# Refining a nanobody against a rice U-box domain

The starting design was a 126-residue nanobody (VHH) that lay side-on against the U-box domain of U-box domain-containing protein 12 from rice (Oryza sativa subsp. japonica). All structures and outcomes described here were computed rather than measured, and real binding may differ.

Target sequence: IIPDEFRCPISLELMQDPVIVSSGQTYERSCIQKWLDSGHKTCPKTQQPLSHTSLTPNFVLKSLISQWCEANGIE

Starting design: QVQLVETGGGLVQPGGSLRLSCTASGFTISRYAMNWVRQAPGKGLEWLSGIEAFFGGIYYADSVKGRFTISRDNAKNTLYLQMNSLQPDDTAVYFCAKDPRGLFDPKRRLKDIDYWGQGTQVTVSS

Predicted structure:
Amino acid sequence: IIPDEFRCPISLELMQDPVIVSSGQTYERSCIQKWLDSGHKTCPKTQQPLSHTSLTPNFVLKSLISQWCEANGIE
Amino acid sequence: QVQLVETGGGLVQPGGSLRLSCTASGFTISRYAMNWVRQAPGKGLEWLSGIEAFFGGIYYADSVKGRFTISRDNAKNTLYLQMNSLQPDDTAVYFCAKDPRGLFDPKRRLKDIDYWGQGTQVTVSS
């Protein structure tokens, strides 16, 4: 059972490259980038406008996901 | 260059019907898997239906199966969603979405969307 915090709110799949948007929510980079590249400037999960479109890697979450995957035998 | 424009949204009574259109430019709609996705107020994105390239398959989420019908008109480069028996919980912004591939993978639904339309509002209220 994959914790909801490890799933991208767009794809609903385990994140491999989690990035933070200006709303504080984390997404899979490729998913949120396609949303933004399509001209959307809102956070899909919260529906709040984003103050900027820069994406910041979430290294803490990436590390937690990696540890969870090792503990559960998932690559 | 790629553009998807949804139209046909509006206010409708419970039990009513609407037909959404999504006109594509910058690519040939029949060459790619195309999707309808909605977002209700305060909710996440919900995949509704997909249609594969050319003569490929058609798929629906259980929540809309039997009520919604996806189709496409290749001559007009337009994707459609016929929505029947609408209820208040169908109130949402409806997006069409392009997949970069021609086949639909039910495990990847929203994962590979490479372009999102801007959306059209559907409100079901008396």

Residues are numbered sequentially along each chain, without an antibody numbering scheme, and belong to the binder unless marked as the target's.

Much of the starting interface came from the framework. L45, F95 and W116 gathered around target W35, with L45 also touching target I10 and F95 meeting target H40. Q39 hydrogen-bonded to the backbone of target P44 and rested against target Q47, which in turn bonded to the backbone of A40, G42 and K43. Further hydrogen bonds tied W116 and Q118 to target S38, and G117 to target H40.

Of the three variable loops, only CDR3 made steady contact. L110 lay against target I10, K111 against target S11 and E13, D114 against target K34, and Y115 against target S38. This was the first working design, and each round was compared with the working design of the time.

## Round 1: K107R

The K107R variant was predicted to bind about as well as the working design. Lysine at this CDR3 position only grazed target E13, and arginine did the same. The exchange kept the positive charge without forming a closer contact, and it was not retained.

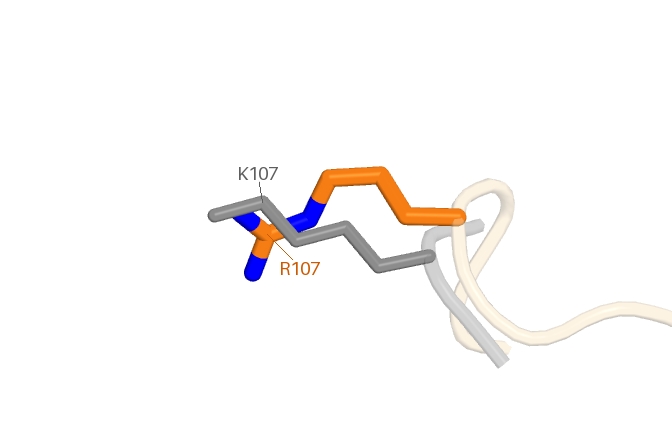
The K107R site, with the old side chain in gray and the new one in orange; target residues, where a close-up includes them, are blue. These views use one predicted model apiece and draw its polar contacts as dashes; the description keeps to bonds found in a majority of the models.

## Round 2: D99N/R101H/K107H/I113M

According to the structural model, D99N/R101H/K107H/I113M decreased binding. Among these CDR3 residues, D99 and R101 had made no lasting contact, while K107 and I113 had brushed target E13 and K34, respectively. The variant could not be placed reliably on the target. Removing several charges may have altered the loop's shape, but no single mutation could be blamed, and the set was discarded.

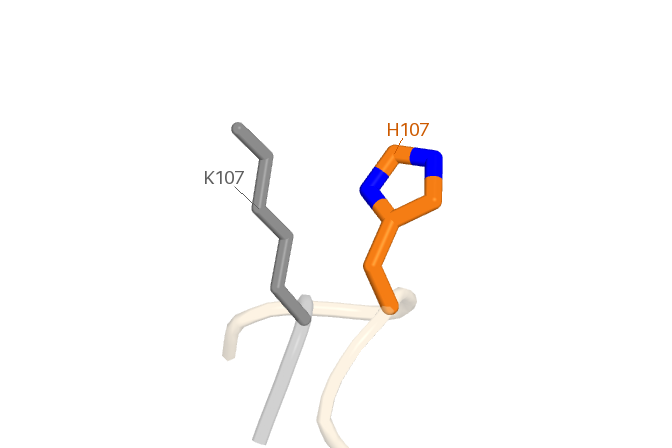
A close view of K107H in CDR3.

## Round 3: E52Y/G56D/D105E/I113M

With E52Y/G56D/D105E/I113M applied, binding was expected to go down. E52 and G56 in CDR2 and D105 in CDR3 had no steady partner on the target, and I113 only skimmed target K34. No dependable arrangement emerged for the variant, so the contacts left the loss unexplained. The working design was unchanged.

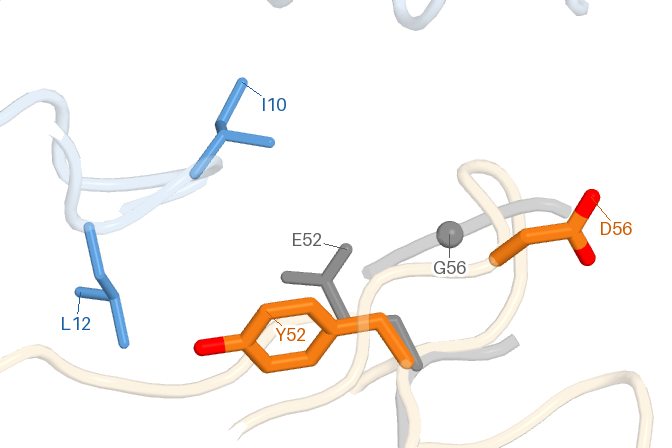
E52Y and G56D with target I10 and L12, the old binder superimposed on the new pose.

## Round 4: K111T/D114W

For K111T/D114W, the predicted change in binding was a decrease. Both CDR3 residues had faced an opposite charge, K111 beside target E13 and D114 beside target K34. Threonine is short and neutral, while tryptophan puts a bulky ring in place of a small acid. Lost charge complementarity was a plausible cause, although the new complex was too uncertain to confirm it. Neither mutation was kept.

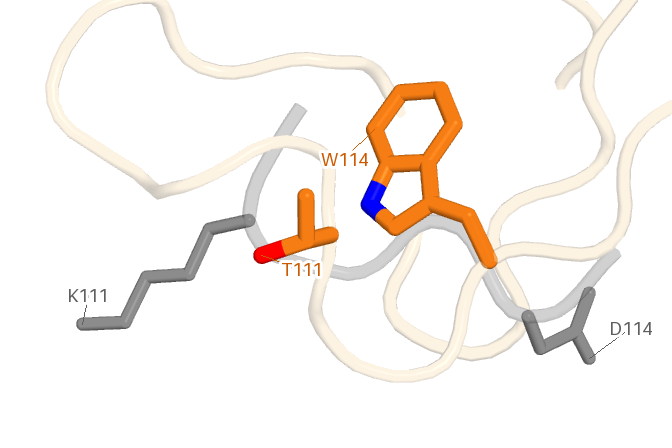
K111T and D114W, with the old binder overlaid on the new pose.

## Round 5: Y115H

The Y115H variant was expected to bind about as well as the working design. Tyrosine at the end of CDR3 had rested on target S38, which the smaller histidine ring scarcely reached. Loosening this contact made little difference, suggesting that it contributed only modestly. Tyrosine stayed in place.

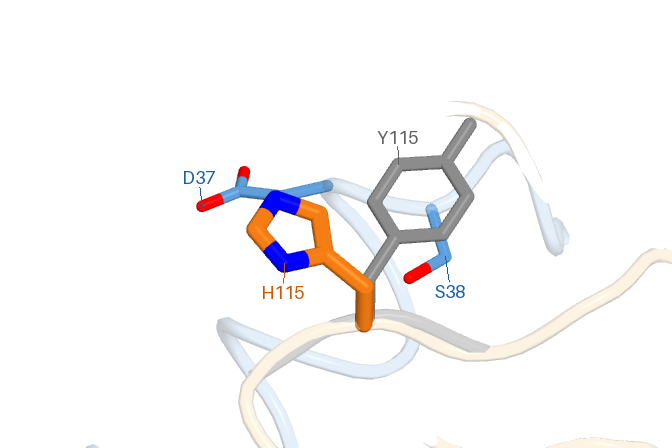
Y115H beside target D37 and S38.

## Round 6: I58E/P106V/K107N/I113M

In the model, I58E/P106V/K107N/I113M weakened binding. I58 in CDR2 and P106 in CDR3 had not engaged the target, and K107 and I113 lay at the fringe of the interface. Replacing proline can make a loop more flexible, but without a trustworthy structure of the complex this remained conjecture. The mutations were set aside.

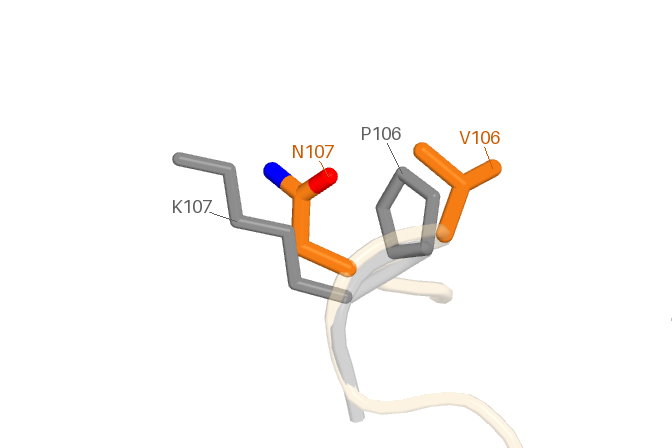
The neighboring CDR3 mutations P106V and K107N.

## Round 7: L110M/K111R

Once L110M/K111R was introduced, predicted binding went up. Leucine at position 110 had touched target I10, whereas the more flexible methionine settled against target L12 in the same loop. Lysine at 111 had lain along target S11 and E13, and arginine now both pressed against target E13 and formed a salt bridge with it.

Arginine's broad guanidinium group pairs well with a carboxylate, and methionine can adapt to an uneven nonpolar surface. Either could have contributed, since they were changed together. Both entered the working design.

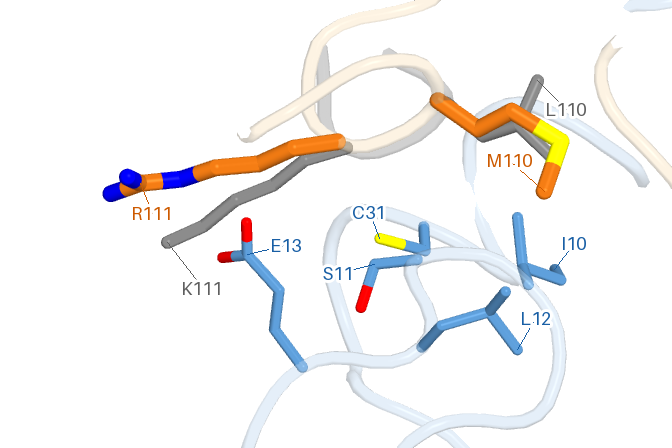
L110M and K111R with target I10, S11, L12, E13 and C31.

## Round 8: I113E/D114Y

The computed effect of I113E/D114Y was a large decrease in binding. In the working design, I113 lightly touched target K34, and D114 grazed target K34 and S38. The variant had no well-defined position on the target. Such light contacts hardly explained so large a loss, which hinted that these residues also helped shape the base of CDR3. The pair was rejected.

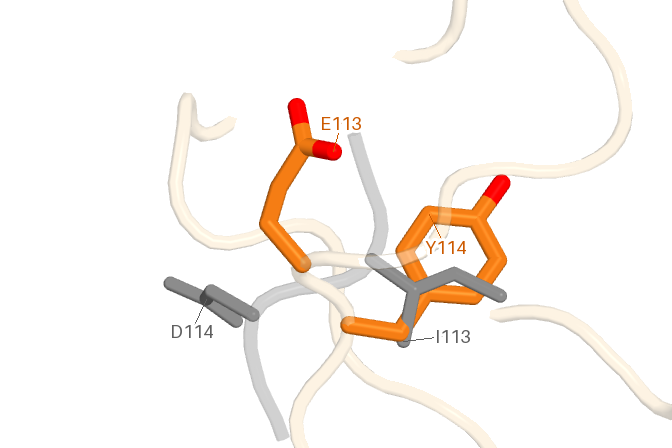
I113E and D114Y, with the old binder aligned to the new pose.

## Round 9: F54E

The F54E variant was predicted to bind more avidly than the working design. Neither phenylalanine nor glutamate at this CDR2 position made steady contact with the target, although R111 gained a contact with target S11. The benefit of exchanging an aromatic ring for an acid was therefore probably indirect, by a route the contacts did not reveal. F54E was carried forward alongside L110M/K111R.

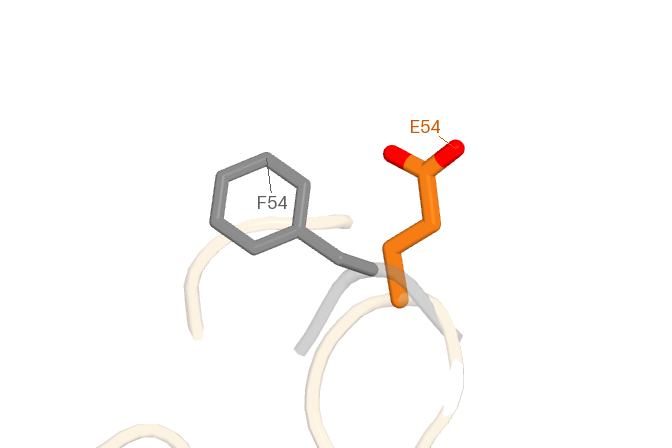
A close view of F54E in CDR2.

## Round 10: E52D/G57N/F104I/K107R

According to the model, E52D/G57N/F104I/K107R reduced binding. Positions 52 and 57 in CDR2 and 104 in CDR3 remained out of steady contact, and arginine at 107 merely brushed target E13, as lysine had. Elsewhere, R111 lost its close packing against target E13. A shift in the loop may have been responsible, though it could not be traced to one mutation. None was retained.

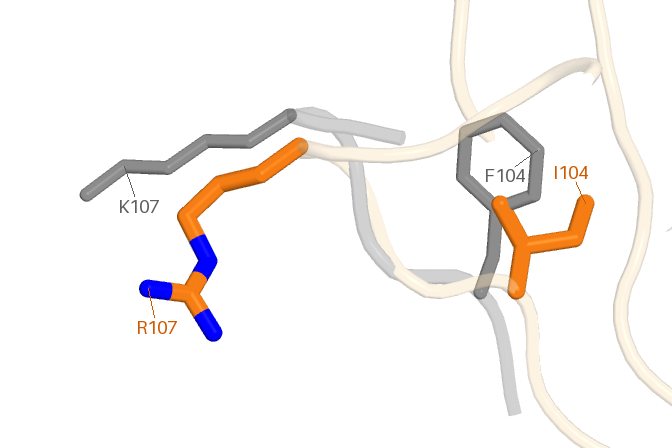
The CDR3 mutations F104I and K107R.

## Round 11: E54F/R108S/M110L/R111K

With E54F/R108S/M110L/R111K in place, binding was expected to fall sharply. This set undid the three accepted mutations and shortened R108, a CDR3 residue that had been lying against target E13. Serine scarcely reached that glutamate, and lysine at 111 kept the contacts with target S11 and E13 but lost the salt bridge.

Leucine at 110 touched target I10, as methionine by then did, and position 54 stayed clear of the target. The visible losses thus centered on target E13, although the mutations at 54 and 110 may also have mattered. The working design stood.

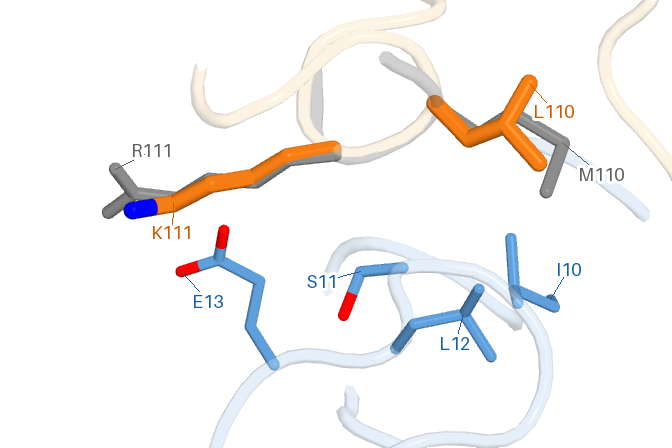
M110L and R111K beside target I10, S11, L12 and E13.

## Round 12: I29F/D99N/P100D/F104L

For I29F/D99N/P100D/F104L, the predicted change in binding was an increase. Position 29 lies in CDR1 and the others in CDR3, and none made steady contact before or after. The contacts did not explain the gain, though an effect on loop conformation was possible. D99N had also appeared in the unfavorable set of round 2, a reminder that a group's outcome cannot be assigned to each member. All four mutations joined the working design.

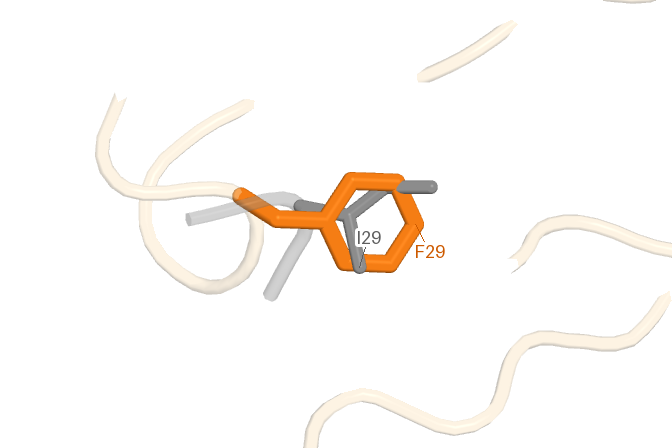
A close view of I29F in CDR1.

## Round 13: R108N/M110W/I113W/Y115S

The R108N/M110W/I113W/Y115S variant was predicted to bind far less avidly than the working design. By this stage R108 formed a salt bridge with target E13, while M110 met target I10, I113 grazed target K34 and Y115 rested on target S38. The variant found no reliable placement. Asparagine cannot supply arginine's charge, and two added tryptophans may have crowded the loop. The set was dropped.

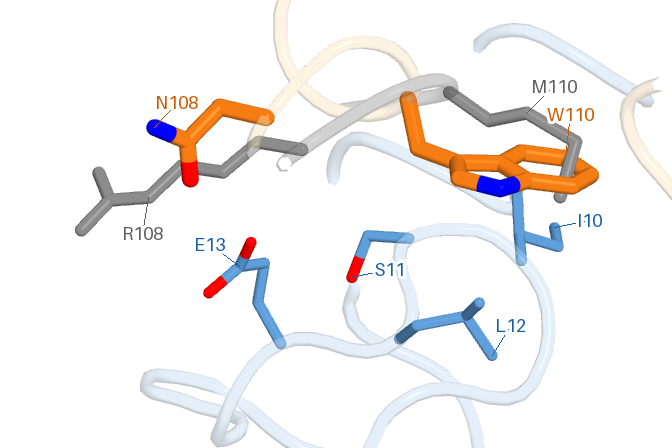
R108N and M110W with target I10, S11, L12 and E13.

## Round 14: M110L/I113M

The model indicated that M110L/I113M greatly decreased binding. Locally little changed, as position 110 still met target I10 and position 113 still skimmed target K34. Farther away, R108 lost its salt bridge to target E13, and Q118 lost its hydrogen bond to the backbone of target S38.

A new salt bridge from R111 to target E28 and a hydrogen bond from the G42 backbone to target Q47 apparently did not compensate. Even conservative hydrophobic exchanges seemed able to rearrange polar contacts across the interface. Neither was adopted.

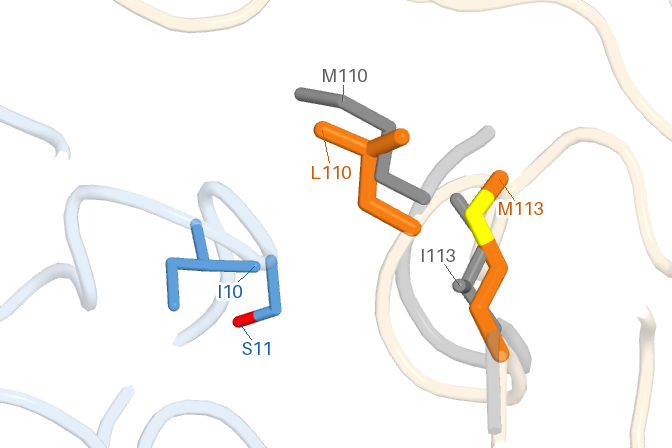
M110L and I113M with target I10 and S11.

## Round 15: K107S/R108A/M110Y/R111F

When K107S/R108A/M110Y/R111F was applied, predicted binding dropped steeply. Position 107 had no steady contact either way. Alanine at 108 gave up the salt bridge and only grazed target E13, while phenylalanine at 111 lost arginine's contact with that residue. Tyrosine at 110 left target I10 for target S11, E13 and C31, its backbone hydrogen-bonding to the glutamate.

The neighboring R109 gained hydrogen bonds to target L12 and E13 but came close to the like charge of target R7, and L45 lost contact with target P44. The new contacts appeared to be poor substitutes for charge pairing at target E13, and the variant was discarded.

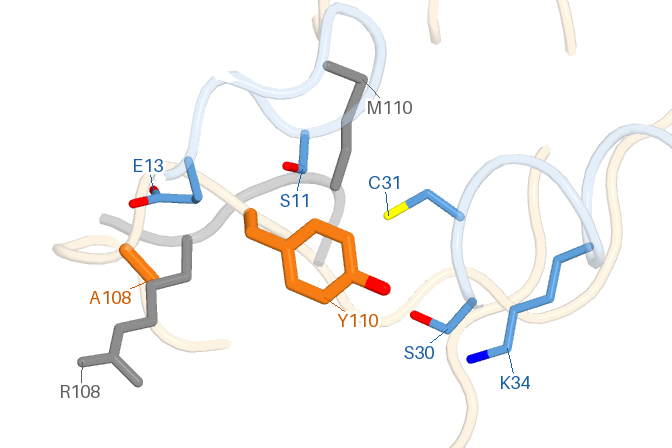
R108A and M110Y with target S11, E13, S30, C31 and K34, the old binder superimposed on the new pose.

## Round 16: R108Y/R111L/I113E/D114E

The computed result of R108Y/R111L/I113E/D114E was a large loss of binding. Both arginines that had engaged target E13 were replaced by uncharged residues, and both positions near target K34 became glutamate. The complex was too uncertain for new contacts to be assigned. A much more negative CDR3 plausibly suited target E13 poorly, and the working design was kept.

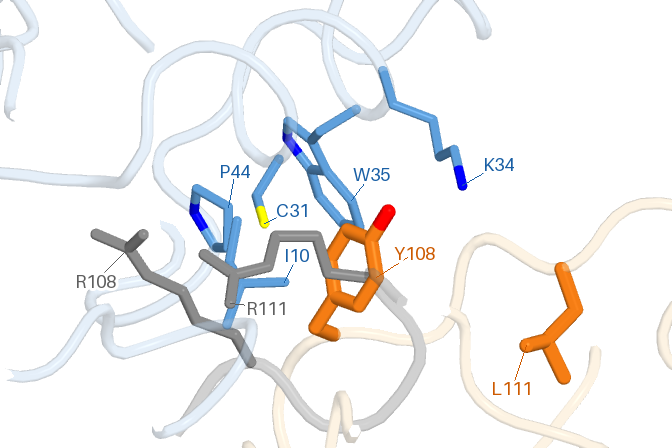
R108Y and R111L with target I10, C31, K34, W35 and P44, the old binder overlaid on the new pose.

## Round 17: A53G/G57N/L104I/K107R

The A53G/G57N/L104I/K107R variant was expected to bind about as well as the working design. Positions 53 and 57 in CDR2 and 104 in CDR3 had no steady target contact in either form. Arginine at 107 just reached target E13, and the G42 backbone gained a hydrogen bond to target Q47. These additions brought no clear advantage, so the mutations were not carried forward.

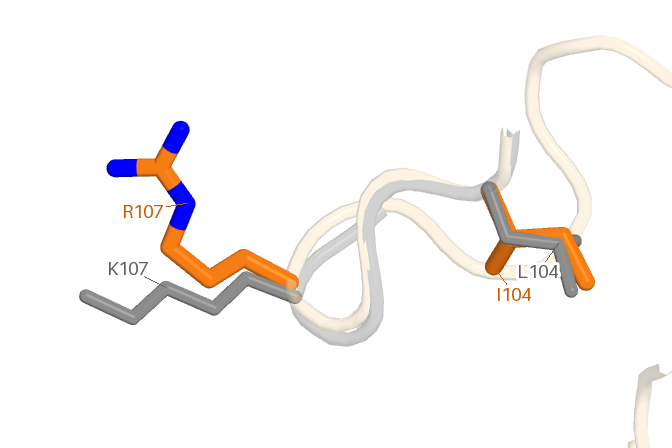
The CDR3 mutations L104I and K107R.

## The final design and what the target favors

The best design was the one reached in round 12, carrying I29F/F54E/D99N/P100D/F104L/L110M/K111R. It was predicted to bind far better than the starting design, with moderate confidence in the modelled interface.

Final design: QVQLVETGGGLVQPGGSLRLSCTASGFTFSRYAMNWVRQAPGKGLEWLSGIEAEFGGIYYADSVKGRFTISRDNAKNTLYLQMNSLQPDDTAVYFCAKNDRGLLDPKRRMRDIDYWGQGTQVTVSS

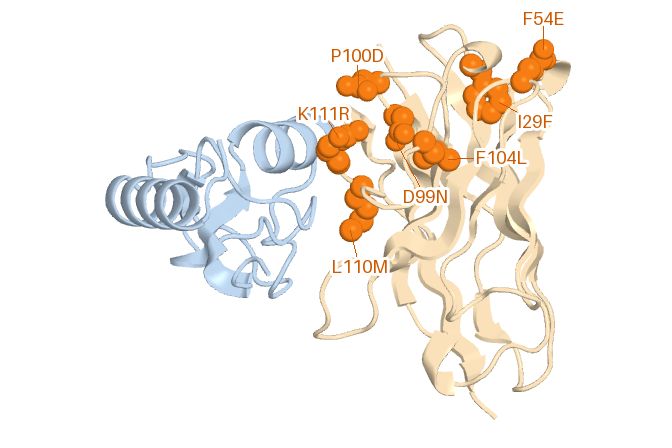
The whole final complex, with the target in pale blue, the binder in pale orange and the side chains that differ from the start as orange spheres.

The predictions favored a binder whose framework covered target W35 with the hydrophobic L45, F95 and W116. Around that patch, Q39, Q118 and the backbone of A40, K43, W116 and G117 supplied hydrogen bonds to target S38, H40, P44 and Q47. These framework positions were never mutated, so their importance was inferred from the structures alone.

In CDR3, the predictions favored arginines at 108 and 111 facing target E13, a flexible methionine at 110 against target I10, and isoleucine at 113 and aspartate at 114 near target K34. Position 115 accepted tyrosine or histidine, and position 107 lysine or arginine. Gains also came from outside the interface, through F54E and the combined I29F/D99N/P100D/F104L.

The predictions disfavored sets that removed positive charge at 108 or 111, put a large aromatic residue at 110 or returned it to leucine, or replaced I113 or D114. Because those mutations were always made in combination, they argued most clearly for preserving this stretch of CDR3 as a unit, with its positive charges directed at target E13.